A phenylalanine sits in a loop just ahead of the paired cysteines of our target, a bacterial glutaredoxin domain-containing protein. The binder is a nanobody of 125 residues. All structures and binding effects here come from computation, and none is an experimental finding.

Target sequence: MAAKVEIYGTSFCRHCLAARQLLDARQIDYTEYLIDLMPLERAEMLRRCGRKKVPQILINNLAIGGDEDLMALDATGELDRLLSQS

Starting nanobody: QVQLVESGGGSVQAGGSLRLSCAASGTTSLIDEMGWFRQAPGKEREGVAALRIRRGKPYYADSVKGRFTVSLDNAKNTVYLQMNSLKPEDTALYYCAALLNYLYSSSPYGGESYWGQGTQVTVSA

Predicted complex (target, then binder):
Amino acid sequence: MAAKVEIYGTSFCRHCLAARQLLDARQIDYTEYLIDLMPLERAEMLRRCGRKKVPQILINNLAIGGDEDLMALDATGELDRLLSQS
Amino acid sequence: QVQLVESGGGSVQAGGSLRLSCAASGTTSLIDEMGWFRQAPGKEREGVAALRIRRGKPYYADSVKGRFTVSLDNAKNTVYLQMNSLKPEDTALYYCAALLNYLYSSSPYGGESYWGQGTQVTVSA
Repeated sequence: MAAKVEIYGTSFCRHCLAARQLLDARQIDYTEYLIDLMPLERAEMLRRCGRKKVPQILINNLAIGGDEDLMALDATGELDRLLSQS
Repeated sequence: QVQLVESGGGSVQAGGSLRLSCAASGTTSLIDEMGWFRQAPGKEREGVAALRIRRGKPYYADSVKGRFTVSLDNAKNTVYLQMNSLKPEDTALYYCAALLNYLYSSSPYGGESYWGQGTQVTVSA
């Protein structure tokens, strides 16, 4: 079973691009919600993640933070562990 | 460096259709995202549609979803915006934009955006 990965972002966002680049390089499927295009998703991001700034990433419904947090998890090997708990 | 040239704007009656084109030239292999924005007089610019180039995934503003379609012709490096069921509130100057991935460049965040000059769309009642 593949992990459920979601990204809240905006169009034309460099940090969101950084998160997507990491996930794409590892061939991880993800769903994006663009809160600048989808205003209802802005409220949902705040509810699920407690943050107002993009990106916000969730793995199996666990909010793990932004692109820098994702990179840190990858660097320590923790990302692979989180992804395997689907 | 990328240059973007929009075309296809014009005047139509409500309910009509138009197709906008955005031809990209330059370092187009670096483009990660292309999108369409619009600005009506006296209003702030707003996003209309975005296309993730690598995955081919489109996204739309709620106000245009189901009426507008963004697509890519890779052979021509051209992104299209098909606008159907046009309404007077769609009247605006439409801009094409591209976000380049400079992962292998001097940019510390790997991205820079480029914009076209805009093409006018006018929808009369």

Numbering runs sequentially along each chain, with no antibody scheme. That phenylalanine is F12, and the site also includes helical residues such as L17 and R20 and strand residues E32 and L34. Each mutant is compared with the parent, meaning the best design so far.

Suppose we introduce Y59L in the nanobody's CDR2. Is binding predicted to drop? Yes, it is. The tyrosine hydrogen-bonds to the target's E32 and rests against E32, L34 and M38. With leucine, no reliable complex emerges, perhaps because it lacks both the ring's reach and the hydroxyl.

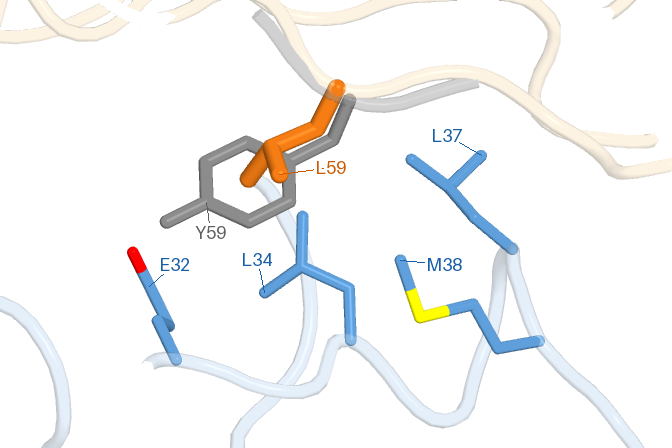
Y59L near target E32, L34, L37 and M38, with the old side chain gray, the new one orange and target residues blue. Each close-up shows one of several predicted models, with close polar atoms joined by dashes; the text follows the consensus of the predictions, so the two can differ.

What is R55N, also in CDR2, likely to do to binding? Probably very little. Arginine lies against the target's Y30, while asparagine finds no lasting partner, and the binder's Y59 stops packing on E32. These contacts appear dispensable, but with nothing gained, the parent stays.

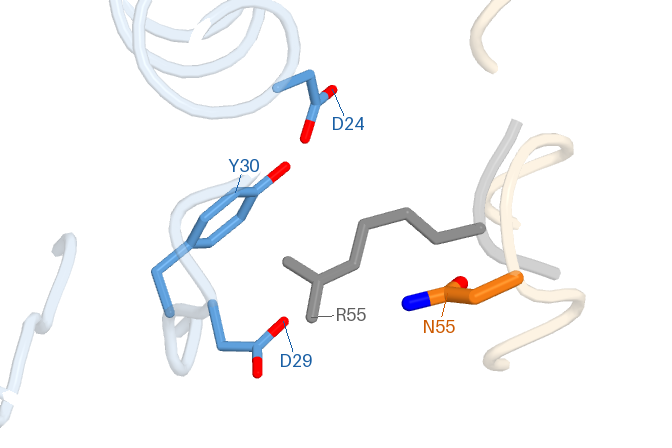
R55N beside target D24, D29 and Y30.

Does the CDR2 mutant R52E bind more tightly than the parent? No, predicted binding is far weaker. R52 forms a salt bridge with the target's E32 while pressing against the like-charged R20. Glutamate might seem a good partner for R20, but the mutant has no dependable pose. Repulsion from E32 is a plausible cause.

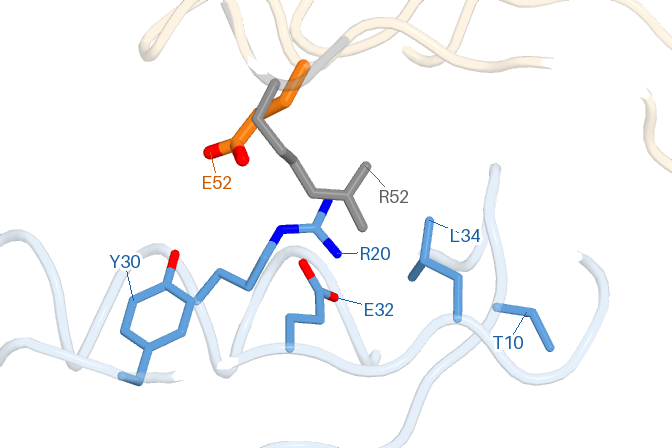
R52E among target R20, Y30, E32 and L34.

Where does R52F belong: stronger, weaker or unchanged? Unchanged, by prediction. The ring gives up the salt bridge to E32 but packs against target R20, E32 and L34. The binder's E33 now pairs with R20, while its R54 loses touch with D24. Gains and losses seem to cancel, and arginine stays.

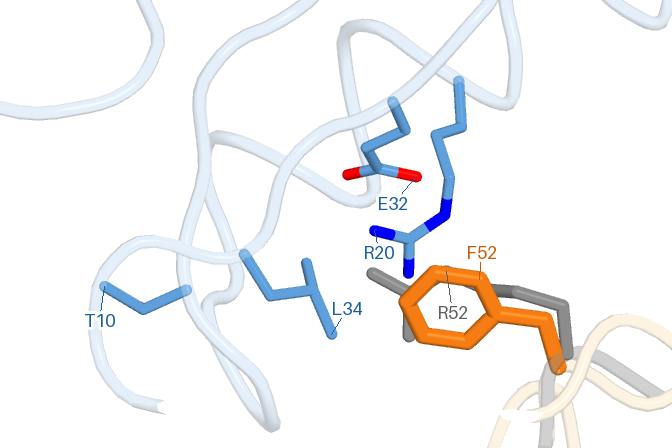
R52F with target R20, E32 and L34.

If we ordered S113I, in CDR3, should we expect better or worse binding? Better. Serine only grazes the target's F12, whereas isoleucine packs against it. It joins binder residues E33, F37, A97 and L99 around the ring, presumably burying more of that greasy surface. This mutant becomes the parent.

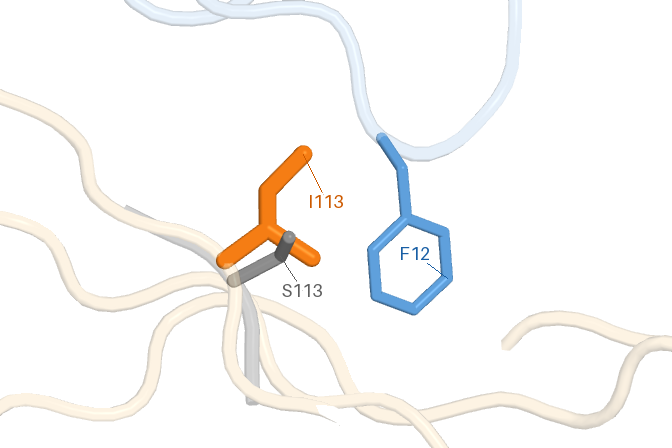
S113I next to target F12.

Would R55G strengthen the grip? No, it is predicted to weaken it. In this parent, R55 touches the target's Y30 and forms a salt bridge with D24. Glycine keeps neither, and the backbone hydrogen bond from binder D62 to target L37 also goes. Since asparagine was tolerated earlier without steady contacts, glycine's flexibility may be part of the problem.

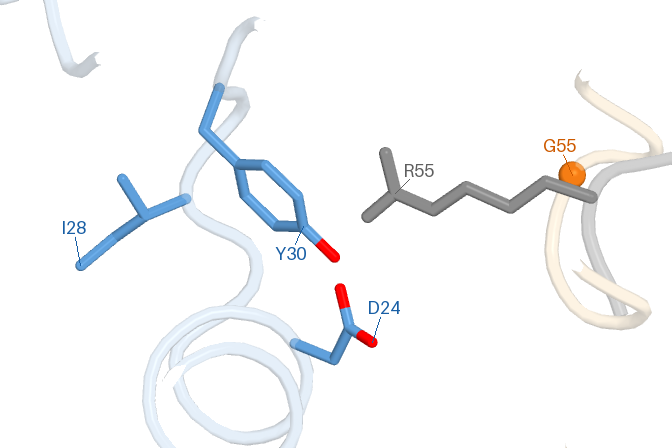
R55G near target D24, I28 and Y30.

Say we make Y109R in CDR3. Is binding predicted to fall? No, it stays about level. Tyrosine lies against the target's H15 and E68 and hydrogen-bonds to the latter, while arginine merely brushes R14. The tyrosine's contacts evidently count for little, though the parent is kept.

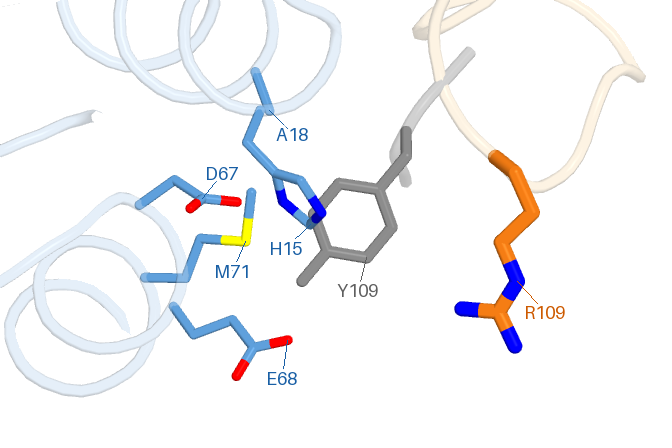
Y109R with target H15, D67 and E68.

What should we expect from L99G, in CDR3? Likely diminished binding. Leucine spans the target's F12 and L17, and glycine hardly reaches F12. Binder D32 also comes away from L17, and binder N101 no longer packs on Q21. Removing this side chain probably leaves a hollow that loosens its neighbours.

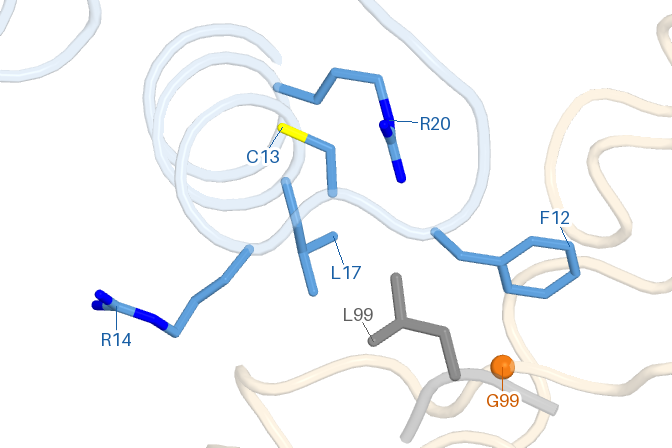
L99G facing target F12, R14, L17 and R20.

Is I113A a tighter binder than the parent? No, it is modelled as weaker. Isoleucine leans on the target's F12, but alanine holds no consistent contact. Together with the original serine, this suggests that the position needs enough nonpolar bulk to reach the ring.

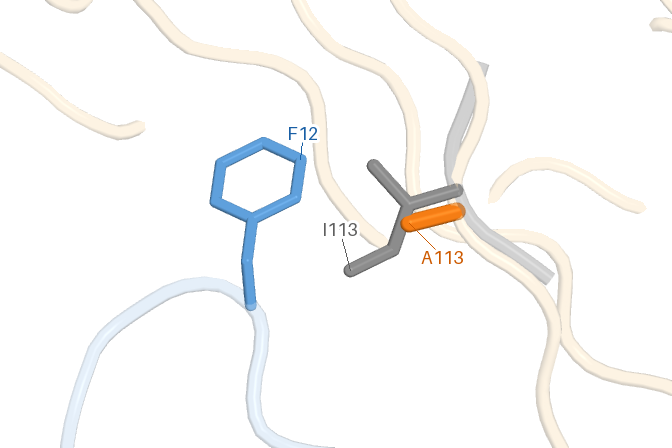
I113A beside target F12.

Stronger, weaker or no change: which fits Y59K? Weaker, and by a wide predicted margin. Tyrosine here hydrogen-bonds to target E32 and covers L34 and M38. Lysine could in principle pair with E32, yet no convincing pose results. A flexible, charged chain is probably a poor cover for those two hydrophobic residues.

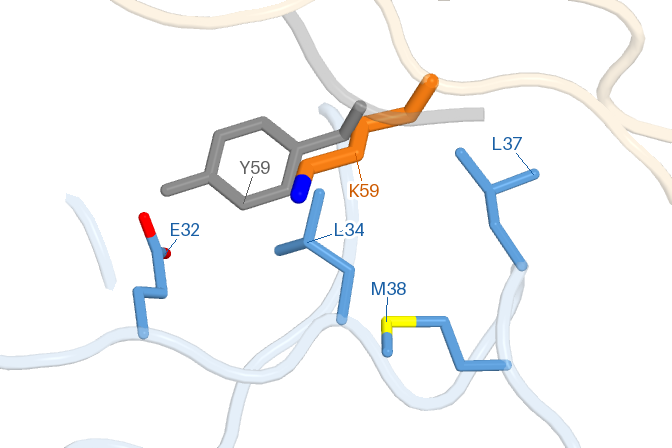
Y59K near target E32, L34, L37 and M38.

Would an order for L99W buy better or worse binding? Far worse, the prediction says. Leucine fits against target F12 and L17, whereas tryptophan leaves the complex without a trustworthy pose. It is likely too large for the space, so extra hydrophobic surface alone is no help.

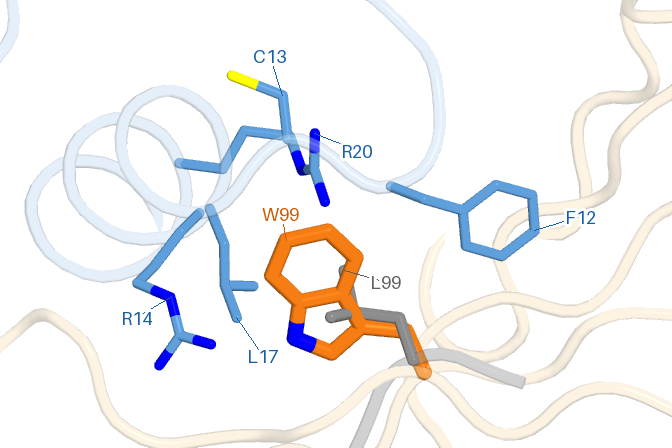
L99W facing target F12, C13, L17 and R20.

Would Y109L firm up the hold on the target? No, predicted binding stays roughly where it was. Leucine trades the tyrosine's contacts with target H15 and E68 for packing on R14, and binder N101 loses its packing on Q21. The position again looks permissive, and tyrosine remains.

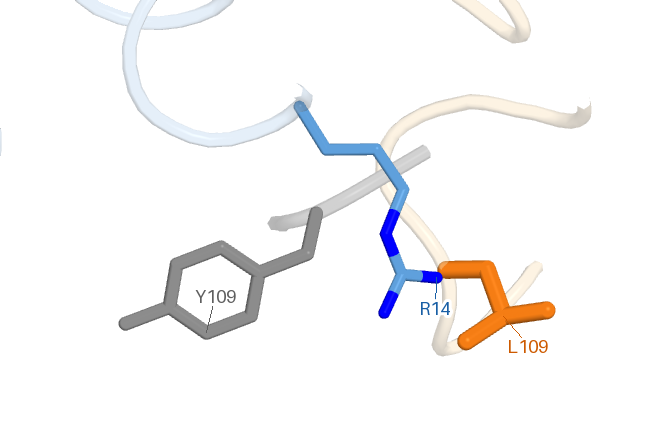
Y109L by target R14, with the old binder overlaid on the new pose.

Assume G35S goes into CDR1. Is binding expected to drop? Yes, it is. Glycine scarcely meets the target's F12, while serine packs on it, as does binder W115, and binder E33 gains a hydrogen bond to S11. But binder Y59 moves its hydrogen bond to the backbone of E32, and binder D62 loses its backbone bond to L37. Even a small addition beside F12 may shift the nanobody enough to cost it elsewhere.

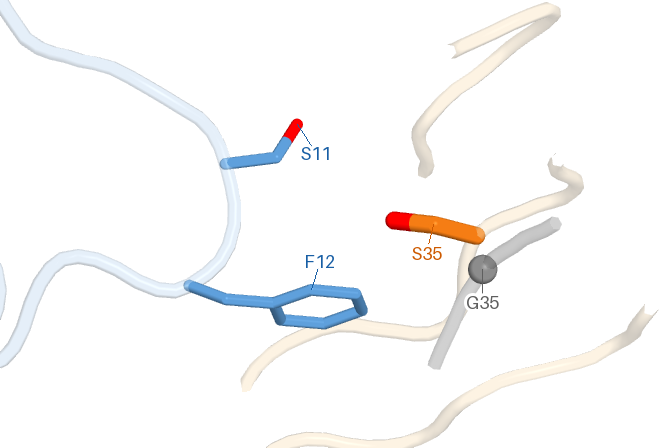
G35S next to target S11 and F12.

What is the likely effect of L99K? Much weaker predicted binding. Leucine's contacts with target F12 and L17 give way to an uncertain pose. Lysine would put a charge in a nonpolar spot, near the target's positive R14 and R20. With glycine and tryptophan also losing, this position seems to need a mid-sized hydrophobe.

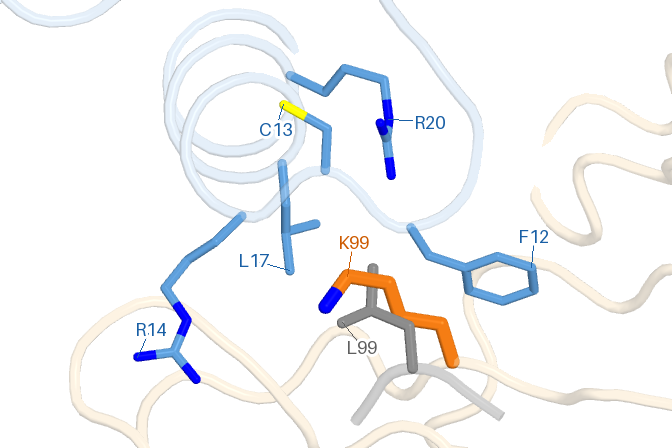
L99K among target F12, R14, L17 and R20.

Does R52M bind more tightly than the parent? Yes, according to the prediction. Methionine surrenders the salt bridge to target E32, but packs on R20 and L34 with no charge to repel either R20 or E32. Binder E33 gains a salt bridge to R20, and binder R55 hydrogen-bonds to Y30 and the backbone of I28, though Y59 loses its hydrogen bond to E32. Phenylalanine also removed the charge and only broke even, so methionine's slim, flexible shape may be what helps. This is the new parent.

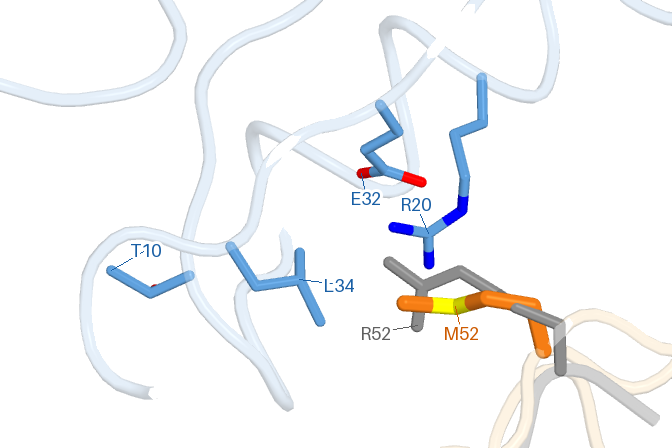
R52M with target R20, E32 and L34.

Is D32I, in the binder's CDR1, stronger, weaker or the same? Far weaker, as modelled. Aspartate touches the target's L17 and forms a salt bridge with R20. Isoleucine keeps only the L17 contact, and binder L99 loses its own contact with L17. The acid seems to matter, even with binder E33 also available to R20.

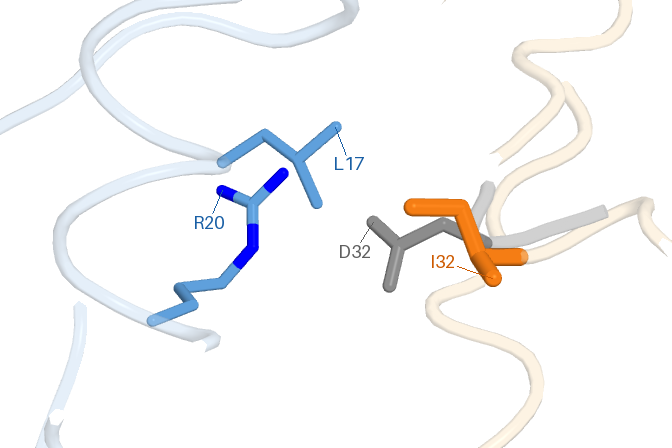
D32I beside target L17 and R20.

If we ordered G111P, in CDR3, would it bind better or worse? Better, by prediction. Glycine just skims target R14 and L17, proline makes no persistent contact, and binder R55 loses its hydrogen bond to Y30. The contacts don't explain the gain, though proline may stiffen the loop in a useful shape. The mutation is carried forward.

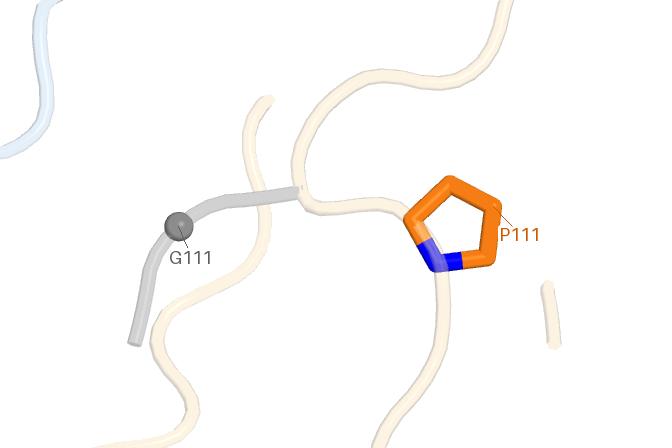
G111P with the old binder overlaid on the new pose and no target residue close enough to draw.

Would I113L tighten the grip? No, computed binding is about the same. Both side chains rest on the target's F12, and new contacts from binder L103 to L17 and A18 bring no clear benefit. Either hydrophobe seems to serve, so isoleucine stays.

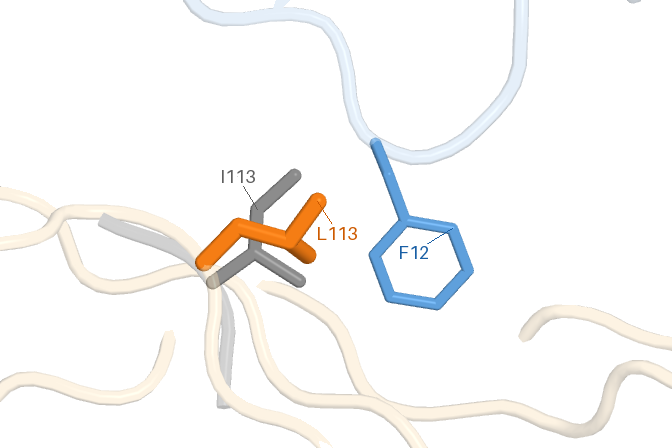
I113L against target F12.

The best design is therefore R52M/G111P/S113I, which has a confidently modelled interface and is predicted to bind far better than the starting nanobody.

Final sequence: QVQLVESGGGSVQAGGSLRLSCAASGTTSLIDEMGWFRQAPGKEREGVAALMIRRGKPYYADSVKGRFTVSLDNAKNTVYLQMNSLKPEDTALYYCAALLNYLYSSSPYGPEIYWGQGTQVTVSA

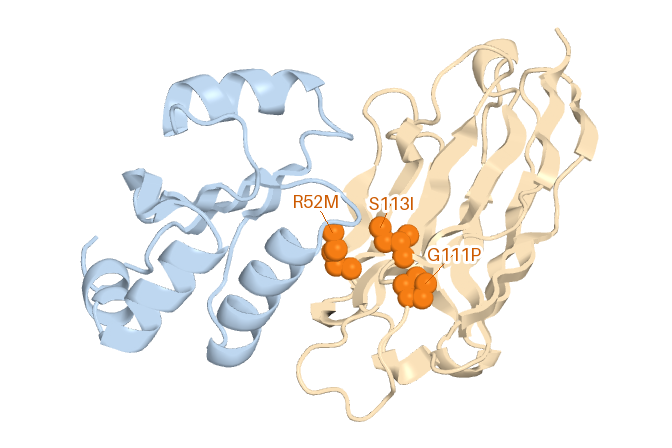
The final complex, with the target pale blue, the binder pale orange and the side chains that differ from the start as orange spheres.

For this target, the predictions favor a close-fitting, largely nonpolar surround for F12. On the binder, that means leucine at 99, reaching both F12 and L17, isoleucine or leucine at 113, and glycine left at 35. The target's R20 is best met by the binder's acidic D32, with E33 alongside and an uncharged, flexible methionine at 52. Tyrosine at 59 suits the patch formed by target E32, L34 and M38, and proline is favored at 111, possibly for loop shape.

Binder position 109 tolerates varied side chains, and 55 accepts asparagine but fares worse with glycine. The predictions argue against shrinking, enlarging or charging L99, shrinking I113, replacing Y59 with leucine or lysine, swapping the binder's D32 for a hydrophobe, and putting an acid at 52 beside the target's E32.